# Mutations in a nanobody designed against a DUF1496 protein

The target is a DUF1496 domain-containing protein from Gammaproteobacteria.

Target sequence: MKIANITFMLIGLSLSFNTYAKEYRGEIQSLGTGSLYGERCEFDSCAVIMVEDSHVGTCGPDSWDFVIRTDTESGKATLSQVLTAYTTGKEVVIGGTGKCDLMSTVESLKYIYFKFK

Starting nanobody, numbered sequentially rather than by an antibody scheme: QVQLVESGGGLVQAGGSLRLSCGASGTTSILDAWGWYRQASGKQRELVASININGRKKYADSVKGRFTISRDNAKNTVYLQMNSLKPEDTAVYYCKALEIYGAKDYFYWGQGTQVTVSS

Modelled complex:
Amino acid sequence: MKIANITFMLIGLSLSFNTYAKEYRGEIQSLGTGSLYGERCEFDSCAVIMVEDSHVGTCGPDSWDFVIRTDTESGKATLSQVLTAYTTGKEVVIGGTGKCDLMSTVESLKYIYFKFK
Amino acid sequence: QVQLVESGGGLVQAGGSLRLSCGASGTTSILDAWGWYRQASGKQRELVASININGRKKYADSVKGRFTISRDNAKNTVYLQMNSLKPEDTAVYYCKALEIYGAKDYFYWGQGTQVTVSS
């Protein structure tokens, strides 16, 4: 039970978060969908993303860098955006949660957006 | 049953180098990914480097530029070349491998090898 450590965000004030995962900035290298990834994941519907260069976080080792739960509306919207980025080759910014809560070896994706033109 | 065995640890002076090896036995398959972890006394185990089946490498910021991970698929072995070692690199180093088979993740851990960097 780590209530005190969690609740008070540690002095830095945590201002929230004591640790922000680094954002990935670049292209999408690969995208995987299908029942194989659902079976690897806490939910039956997940998609996995490979990027060109990402830091080593707490999740790994794996060939995949980020995972999205795709049985939610926000997950489906995220998948559409990933597909668009993959097919156009446009750069994106991806932030992860820093957690391995969907797949034990893959960081869960928090947000993705296209880089400003 | 897949077994991982690390070797190459030891005592080295600051600024020195070591090369760790981790060999897998009990499989003919190329493993899907490898990682090197370290755990210093009283600290959480941390991933310091990983390499995937295509040879793409990742490094923790604390070791980037000093450590190099590599793999030899013919020997079913992963390596960690550690250069410019610092006392803060002192830890037990573990290798970990991932095998994906039948949509399940199988993880294998080595027993660990001690690296001690003296000042």

All structures and effects described here are model predictions, untested by experiment.

## Gly35 to Ser

Nanobody Gly35, in CDR1, grazes target Pro61. Its mutation to Ser has a strongly negative predicted effect, and the starting design remains the running best. The variant cannot be placed reliably on the target, possibly because this position has no room for even a small side chain.

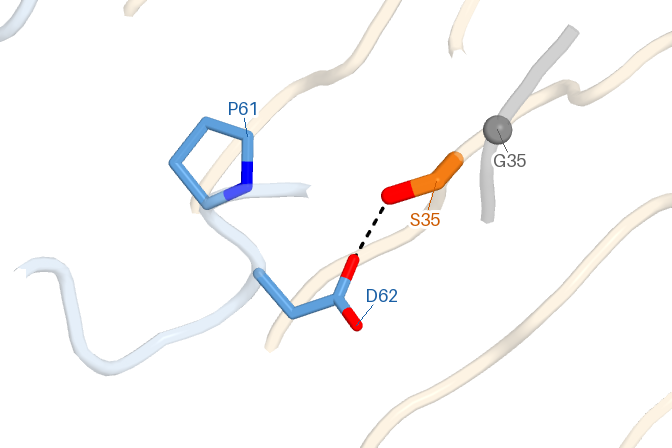
Gly35 to Ser near target Pro61 and Asp62, with the old residue gray, the new one orange and target residues blue. The close-ups each come from a single predicted structure, whose polar contacts are dashed; a bond that most other predictions lack is treated as absent in the text.

## Ala103 to Val

In CDR3, Val replaces Ala103, which rests against target Glu39. The predicted effect is neutral, and the mutation is not kept. Val reaches target Leu36 as well as Glu39, but the added nonpolar contact seems to bring little.

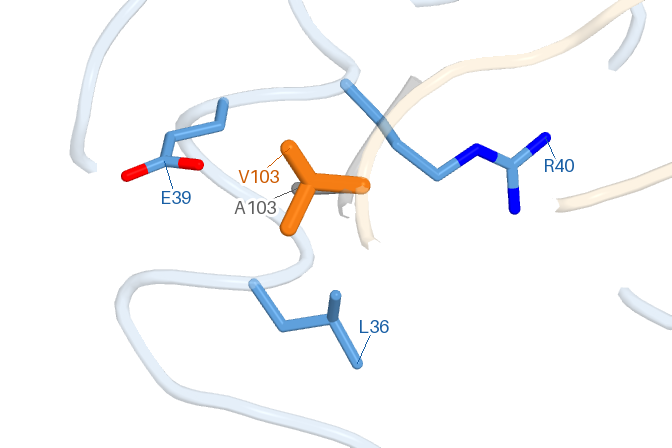
Ala103 to Val, with target Leu36, Glu39 and Arg40.

## Asn52 to Ile, Lys96 to Arg and Ile100 to Phe

Asn52 in CDR2 contacts target Ser63. In CDR3, Lys96 hydrogen-bonds to the target's Gly60 backbone and lies against its Pro61, while Ile100 meets target Arg40. Mutating all three has a negative predicted effect, so none is retained. No dependable binding arrangement emerges. Bulkier residues may crowd the interface, although no single mutation can be blamed.

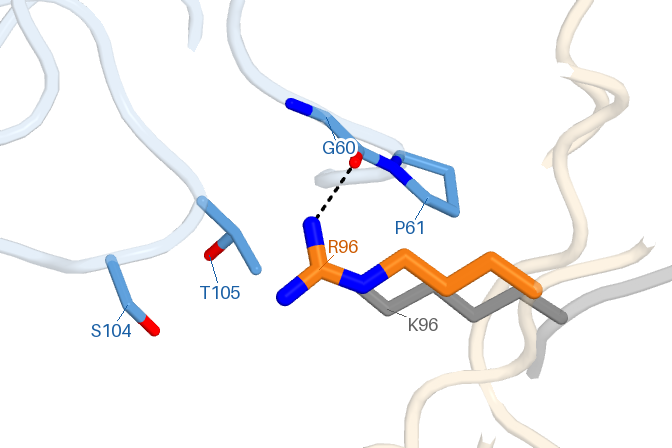
Lys96 to Arg, with target Gly60, Pro61, Ser104 and Thr105.

## Asn54 to Leu

Asn54, in CDR2, has no consistent partner on the target. With Leu, the predicted effect is neutral, and Asn stays. Leu finds no lasting contact either, which probably explains why the change in polarity matters so little.

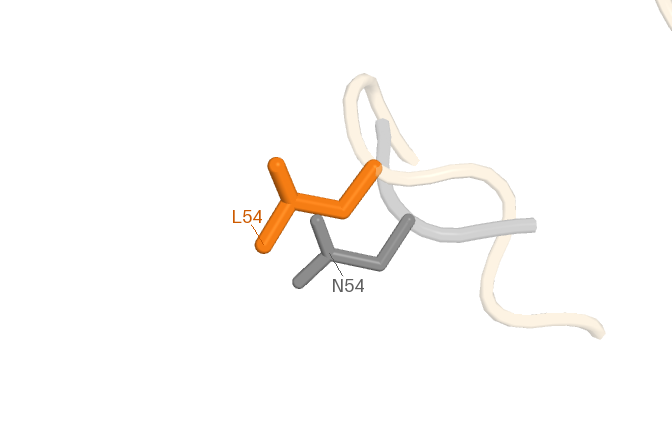
Asn54 to Leu, with no target residue close enough to show.

## Ala103 to Asp

This variant puts an acid in place of Ala103, beside target Glu39. Its predicted effect is neutral, leaving the running best unchanged. Asp103 forms a backbone-to-backbone hydrogen bond with Glu39, but repulsion between the two carboxylates may offset any gain.

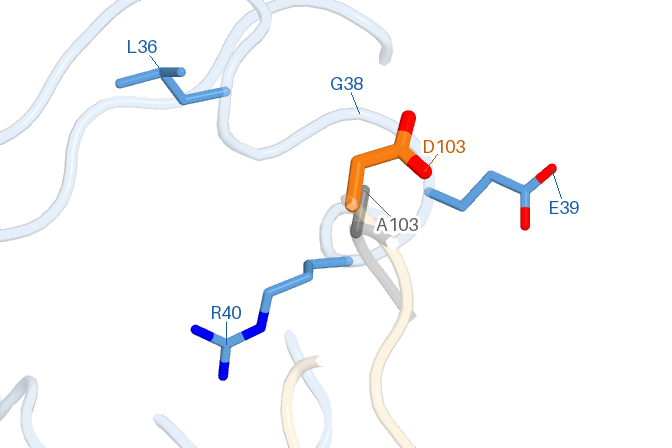
Ala103 to Asp, with target Leu36, Gly38, Glu39 and Arg40.

## Asn52 to Ser

Asn52, which lies against target Ser63, is shortened to Ser. The predicted effect is positive, and this variant becomes the running best. Ser52 keeps the Ser63 contact, and nanobody Lys58 gains one with target His55. A smaller polar side chain may let CDR2 settle more closely against the target loop.

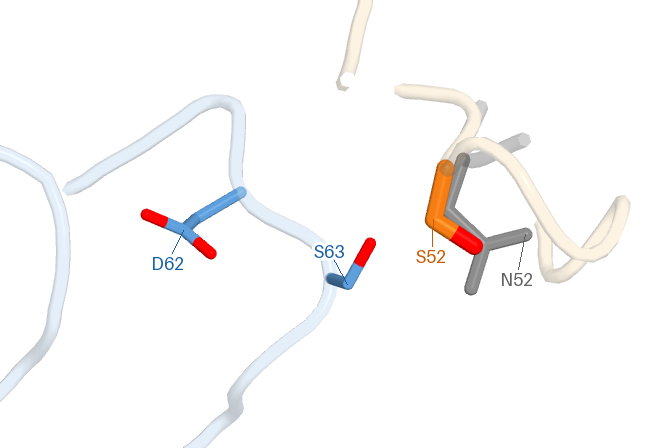
Asn52 to Ser, with target Asp62 and Ser63.

## Ala103 to Gly

With Ser52 in place, Ala103 loses its methyl group next to target Glu39. The predicted effect is neutral, and Ala is retained. Gly only skims target Leu36, Glu39 and Arg40, suggesting that close packing here contributes little.

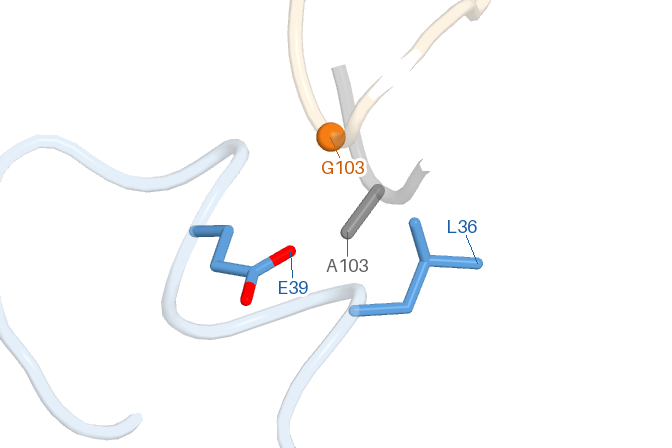
Ala103 to Gly, with target Leu36 and Glu39.

## Lys57 to Arg

Lys57 in CDR2 makes glancing contact with target Ser54. Exchanging it for Arg has a neutral predicted effect and is not carried forward. Arg preserves the charge and holds no steady contact, so the position appears peripheral.

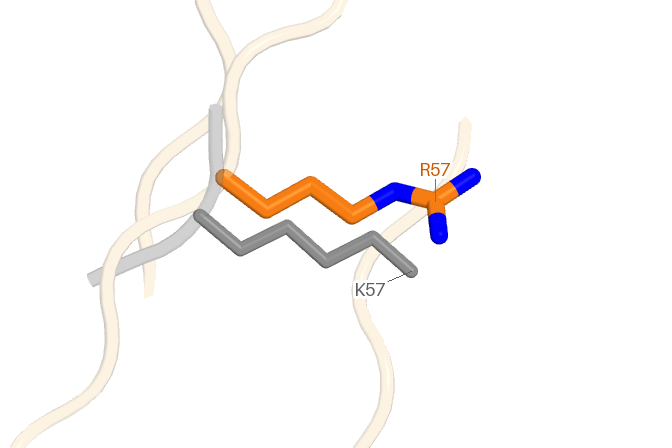
Lys57 to Arg, with no target residue near enough to draw.

## Phe107 to Leu

Phe107, in CDR3, sits against target Thr105. For Leu the predicted effect is positive, and it joins Ser52 in the running best. Leu107 still contacts Thr105, and nanobody Lys96 recovers the hydrogen bond to the target's Gly60 backbone seen in the starting design. The smaller hydrophobic side chain may give Lys96 room to adopt a better geometry.

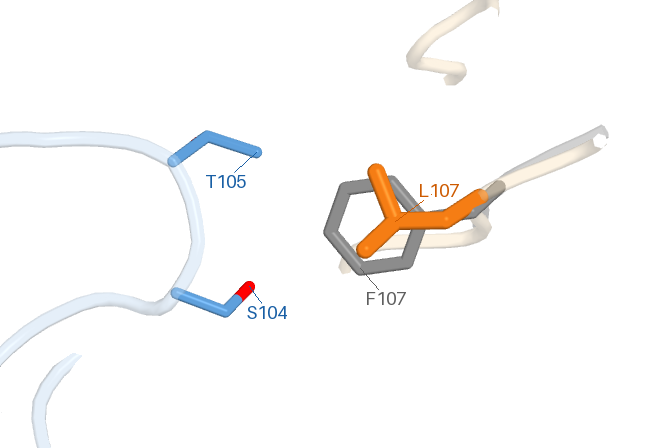
Phe107 to Leu, with target Ser104 and Thr105.

## Ser50 to Thr, Ala103 to Pro and Asp105 to Pro

In the running best, Ser50 of CDR2 brushes target Pro61, Ala103 contacts target Glu39, and Asp105 of CDR3 lies against target Arg40 in a salt bridge. The combined predicted effect is strongly negative, and the variant is dropped.

Thr50 sits more firmly on Pro61 and Pro103 keeps the Glu39 contact. However, Pro105 hardly reaches Arg40, and nanobody Ile100 loses its contact with that residue. The missing salt bridge is a plausible cause, as is distortion of CDR3 by two prolines, but these cannot be separated.

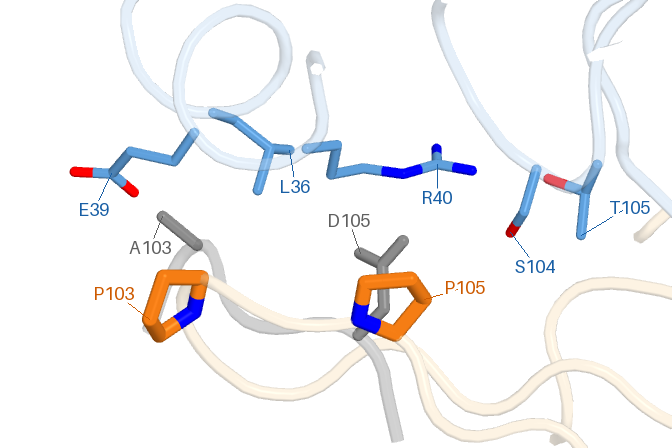
Ala103 to Pro and Asp105 to Pro, with target Leu36, Glu39, Arg40, Ser104 and Thr105.

## Asn54 to Ser, Lys58 to Arg and Leu98 to Ala

Asn54 now grazes target Met50. Lys58 contacts target Val56 and forms a salt bridge with target Asp65, while Leu98 in CDR3 rests on target Asp62. Together the mutations have a strongly negative predicted effect, and none is kept. The modelled complex is too uncertain to assign contacts. Arg may fit poorly in the space Lys occupies, or Ala may leave a cavity.

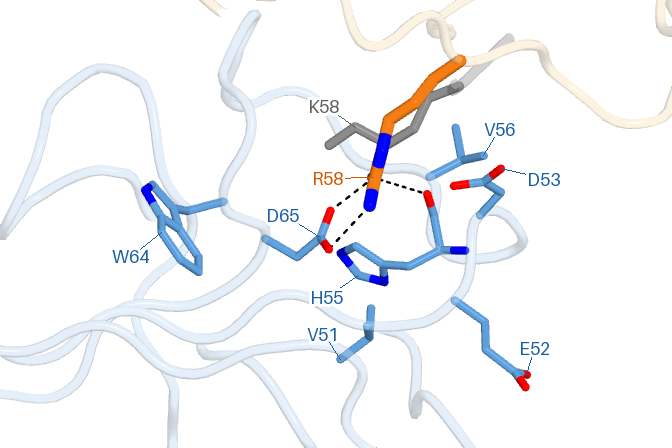
Lys58 to Arg, with target residues including His55, Val56, Trp64 and Asp65.

## Leu98 to Ile

Leu98, against target Asp62, is now mutated alone to its isomer. The predicted effect is strongly negative, so Leu stays. Ile contacts target Thr105 instead, a shift that need not itself explain the loss. Because size and hydrophobicity hardly change, shape is the likely cause: branching next to the backbone may disturb the base of CDR3.

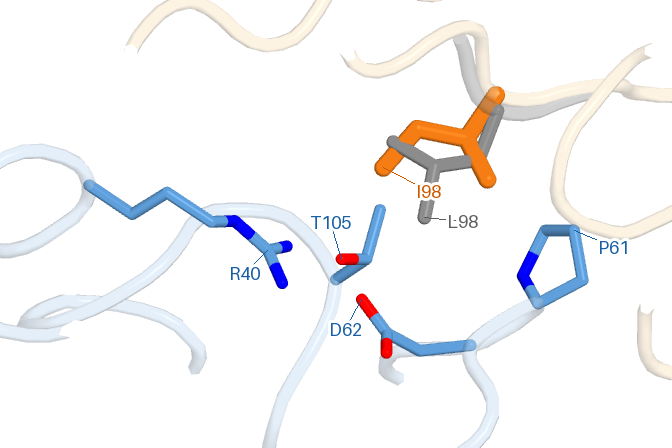
Leu98 to Ile, with the old nanobody superimposed on the new pose and target Arg40, Pro61, Asp62 and Thr105 shown.

## Tyr59 to Gln, Ile100 to Leu and Ala103 to Phe

Tyr59 in CDR2 lightly touches target Val56, while Ile100 and Ala103 lie against target Arg40 and Glu39, respectively. This variant's predicted effect is strongly negative, and the running best stands. Gln59 has no stable partner, Leu100 still meets Arg40, and Phe103 merely brushes Glu39 and Arg40. These modest contact changes do not identify a cause.

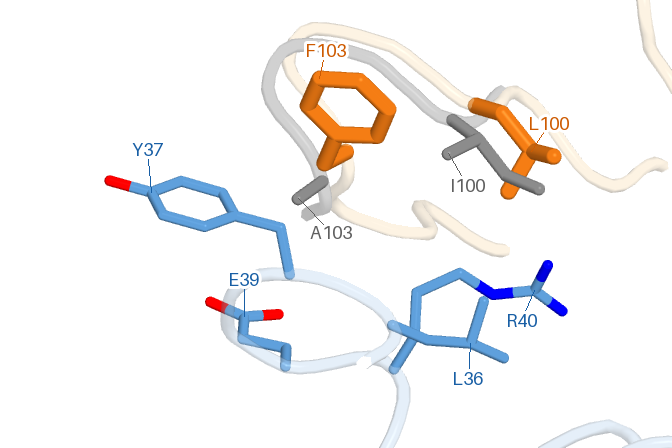
Ala103 to Phe and Ile100 to Leu, with target Leu36, Tyr37, Glu39 and Arg40.

## Tyr59 to Phe, Ile100 to Gln and Ala103 to Phe

The same three positions, facing target Val56, Arg40 and Glu39, receive a different combination. Again the predicted effect is strongly negative and nothing is retained. Phe59 grazes Val56, Gln100 contacts Arg40, and Phe103 lies against target Leu36 and Glu39, so lost contacts do not explain the result. Both combinations remove Ile100 and introduce Phe103, and either change could be responsible.

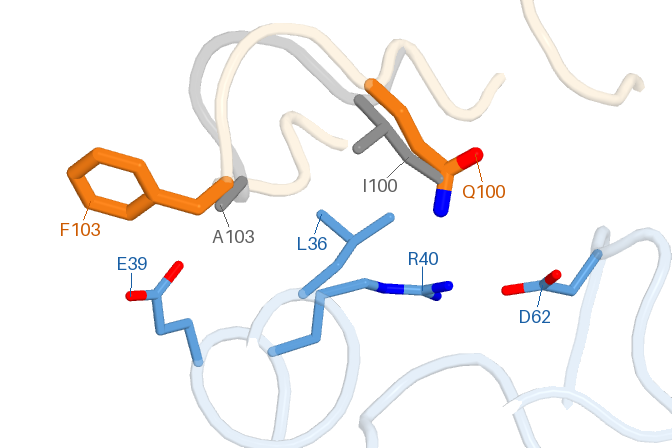
Ala103 to Phe and Ile100 to Gln, with target Leu36, Glu39, Arg40 and Asp62.

## Lys57 to Arg alongside Leu107

This mutation recurs in the design carrying Ser52 and Leu107, where Lys57 has no persistent target contact. The predicted effect is neutral, and Lys remains. Arg also fails to engage the target, consistent with a side chain outside the interface.

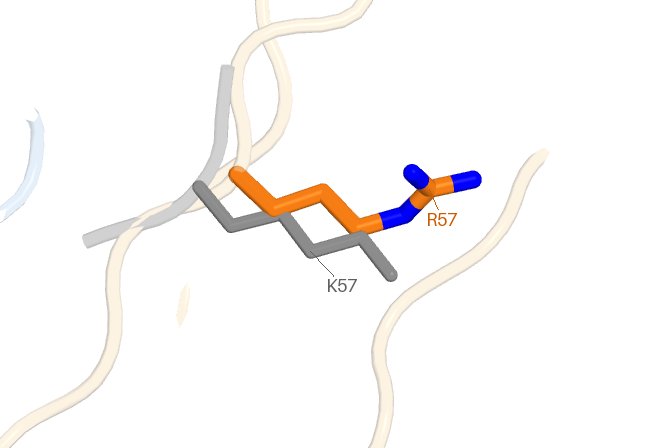
Lys57 to Arg, with no target residue within drawing range.

## Ser50 to Val, Tyr59 to Phe and Ala103 to Gly

Ser50 and Tyr59 make only slight contact with target Pro61 and Val56, respectively, and Ala103 rests on target Glu39. The three mutations have a positive predicted effect, and all enter the running best.

Val50 fits against Pro61, Phe59 skims target Ser54 and Val56, and Gly103 brushes target Leu36, Glu39 and Arg40. Nanobody Lys58 gains a hydrogen bond to the target's Asp62 backbone. Nonpolar packing of Val on the proline ring is a plausible contributor, especially as Gly103 alone was neutral earlier, but no variant isolates it.

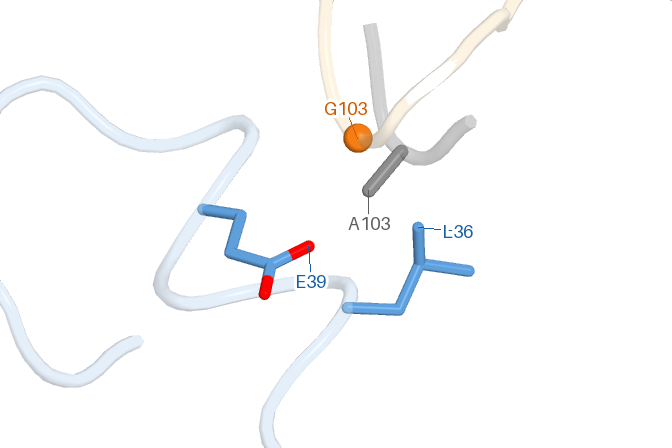
Ala103 to Gly, with target Leu36 and Glu39.

## The resulting design and the target's preferences

The overall best design combines Ser50 to Val, Asn52 to Ser, Tyr59 to Phe, Ala103 to Gly and Phe107 to Leu. Relative to the start, the predicted effect is strongly positive, and the interface is modelled with confidence.

Final sequence: QVQLVESGGGLVQAGGSLRLSCGASGTTSILDAWGWYRQASGKQRELVAVISINGRKKFADSVKGRFTISRDNAKNTVYLQMNSLKPEDTAVYYCKALEIYGGKDYLYWGQGTQVTVSS

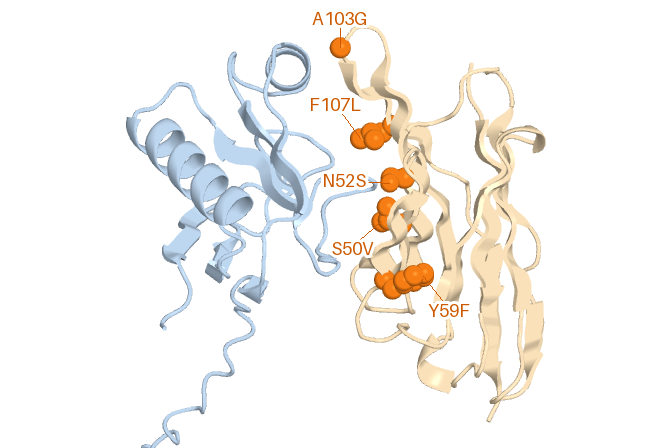
The final complex, with the target pale blue, the nanobody pale orange and side chains that differ from the start as orange spheres.

The predictions favor a close fit around the target loop from Gly60 to Ser63. Nanobody Ala33, Val50 and Ser52 supply compact side chains, while Tyr37 and Lys96 hydrogen-bond to the Gly60 backbone. Leucines provide nonpolar packing, with Leu47 against target Val56 and both Leu98 and Leu107 now against target Thr105.

Complementary charges surround this core. Nanobody Arg56 and Lys58 pair with target Asp65 and hydrogen-bond to the target backbone. Nanobody Asp61 pairs with target Lys22, and nanobody Asp105 with target Arg40, which Ile100 also contacts.

On the nanobody, the clearest predicted gains come from smaller side chains of similar character: polar at 52 and hydrophobic at 107. Leu at 54, Arg at 57, and Val, Asp or Gly at 103 make little difference alone. The predictions disfavor Ser at 35 and Ile at 98. With less certainty, because the mutations come in groups, they also disfavor prolines at 103 and 105, Arg at 58 or 96, Ile at 52, Ala at 98, Phe at 103 and replacement of Ile100.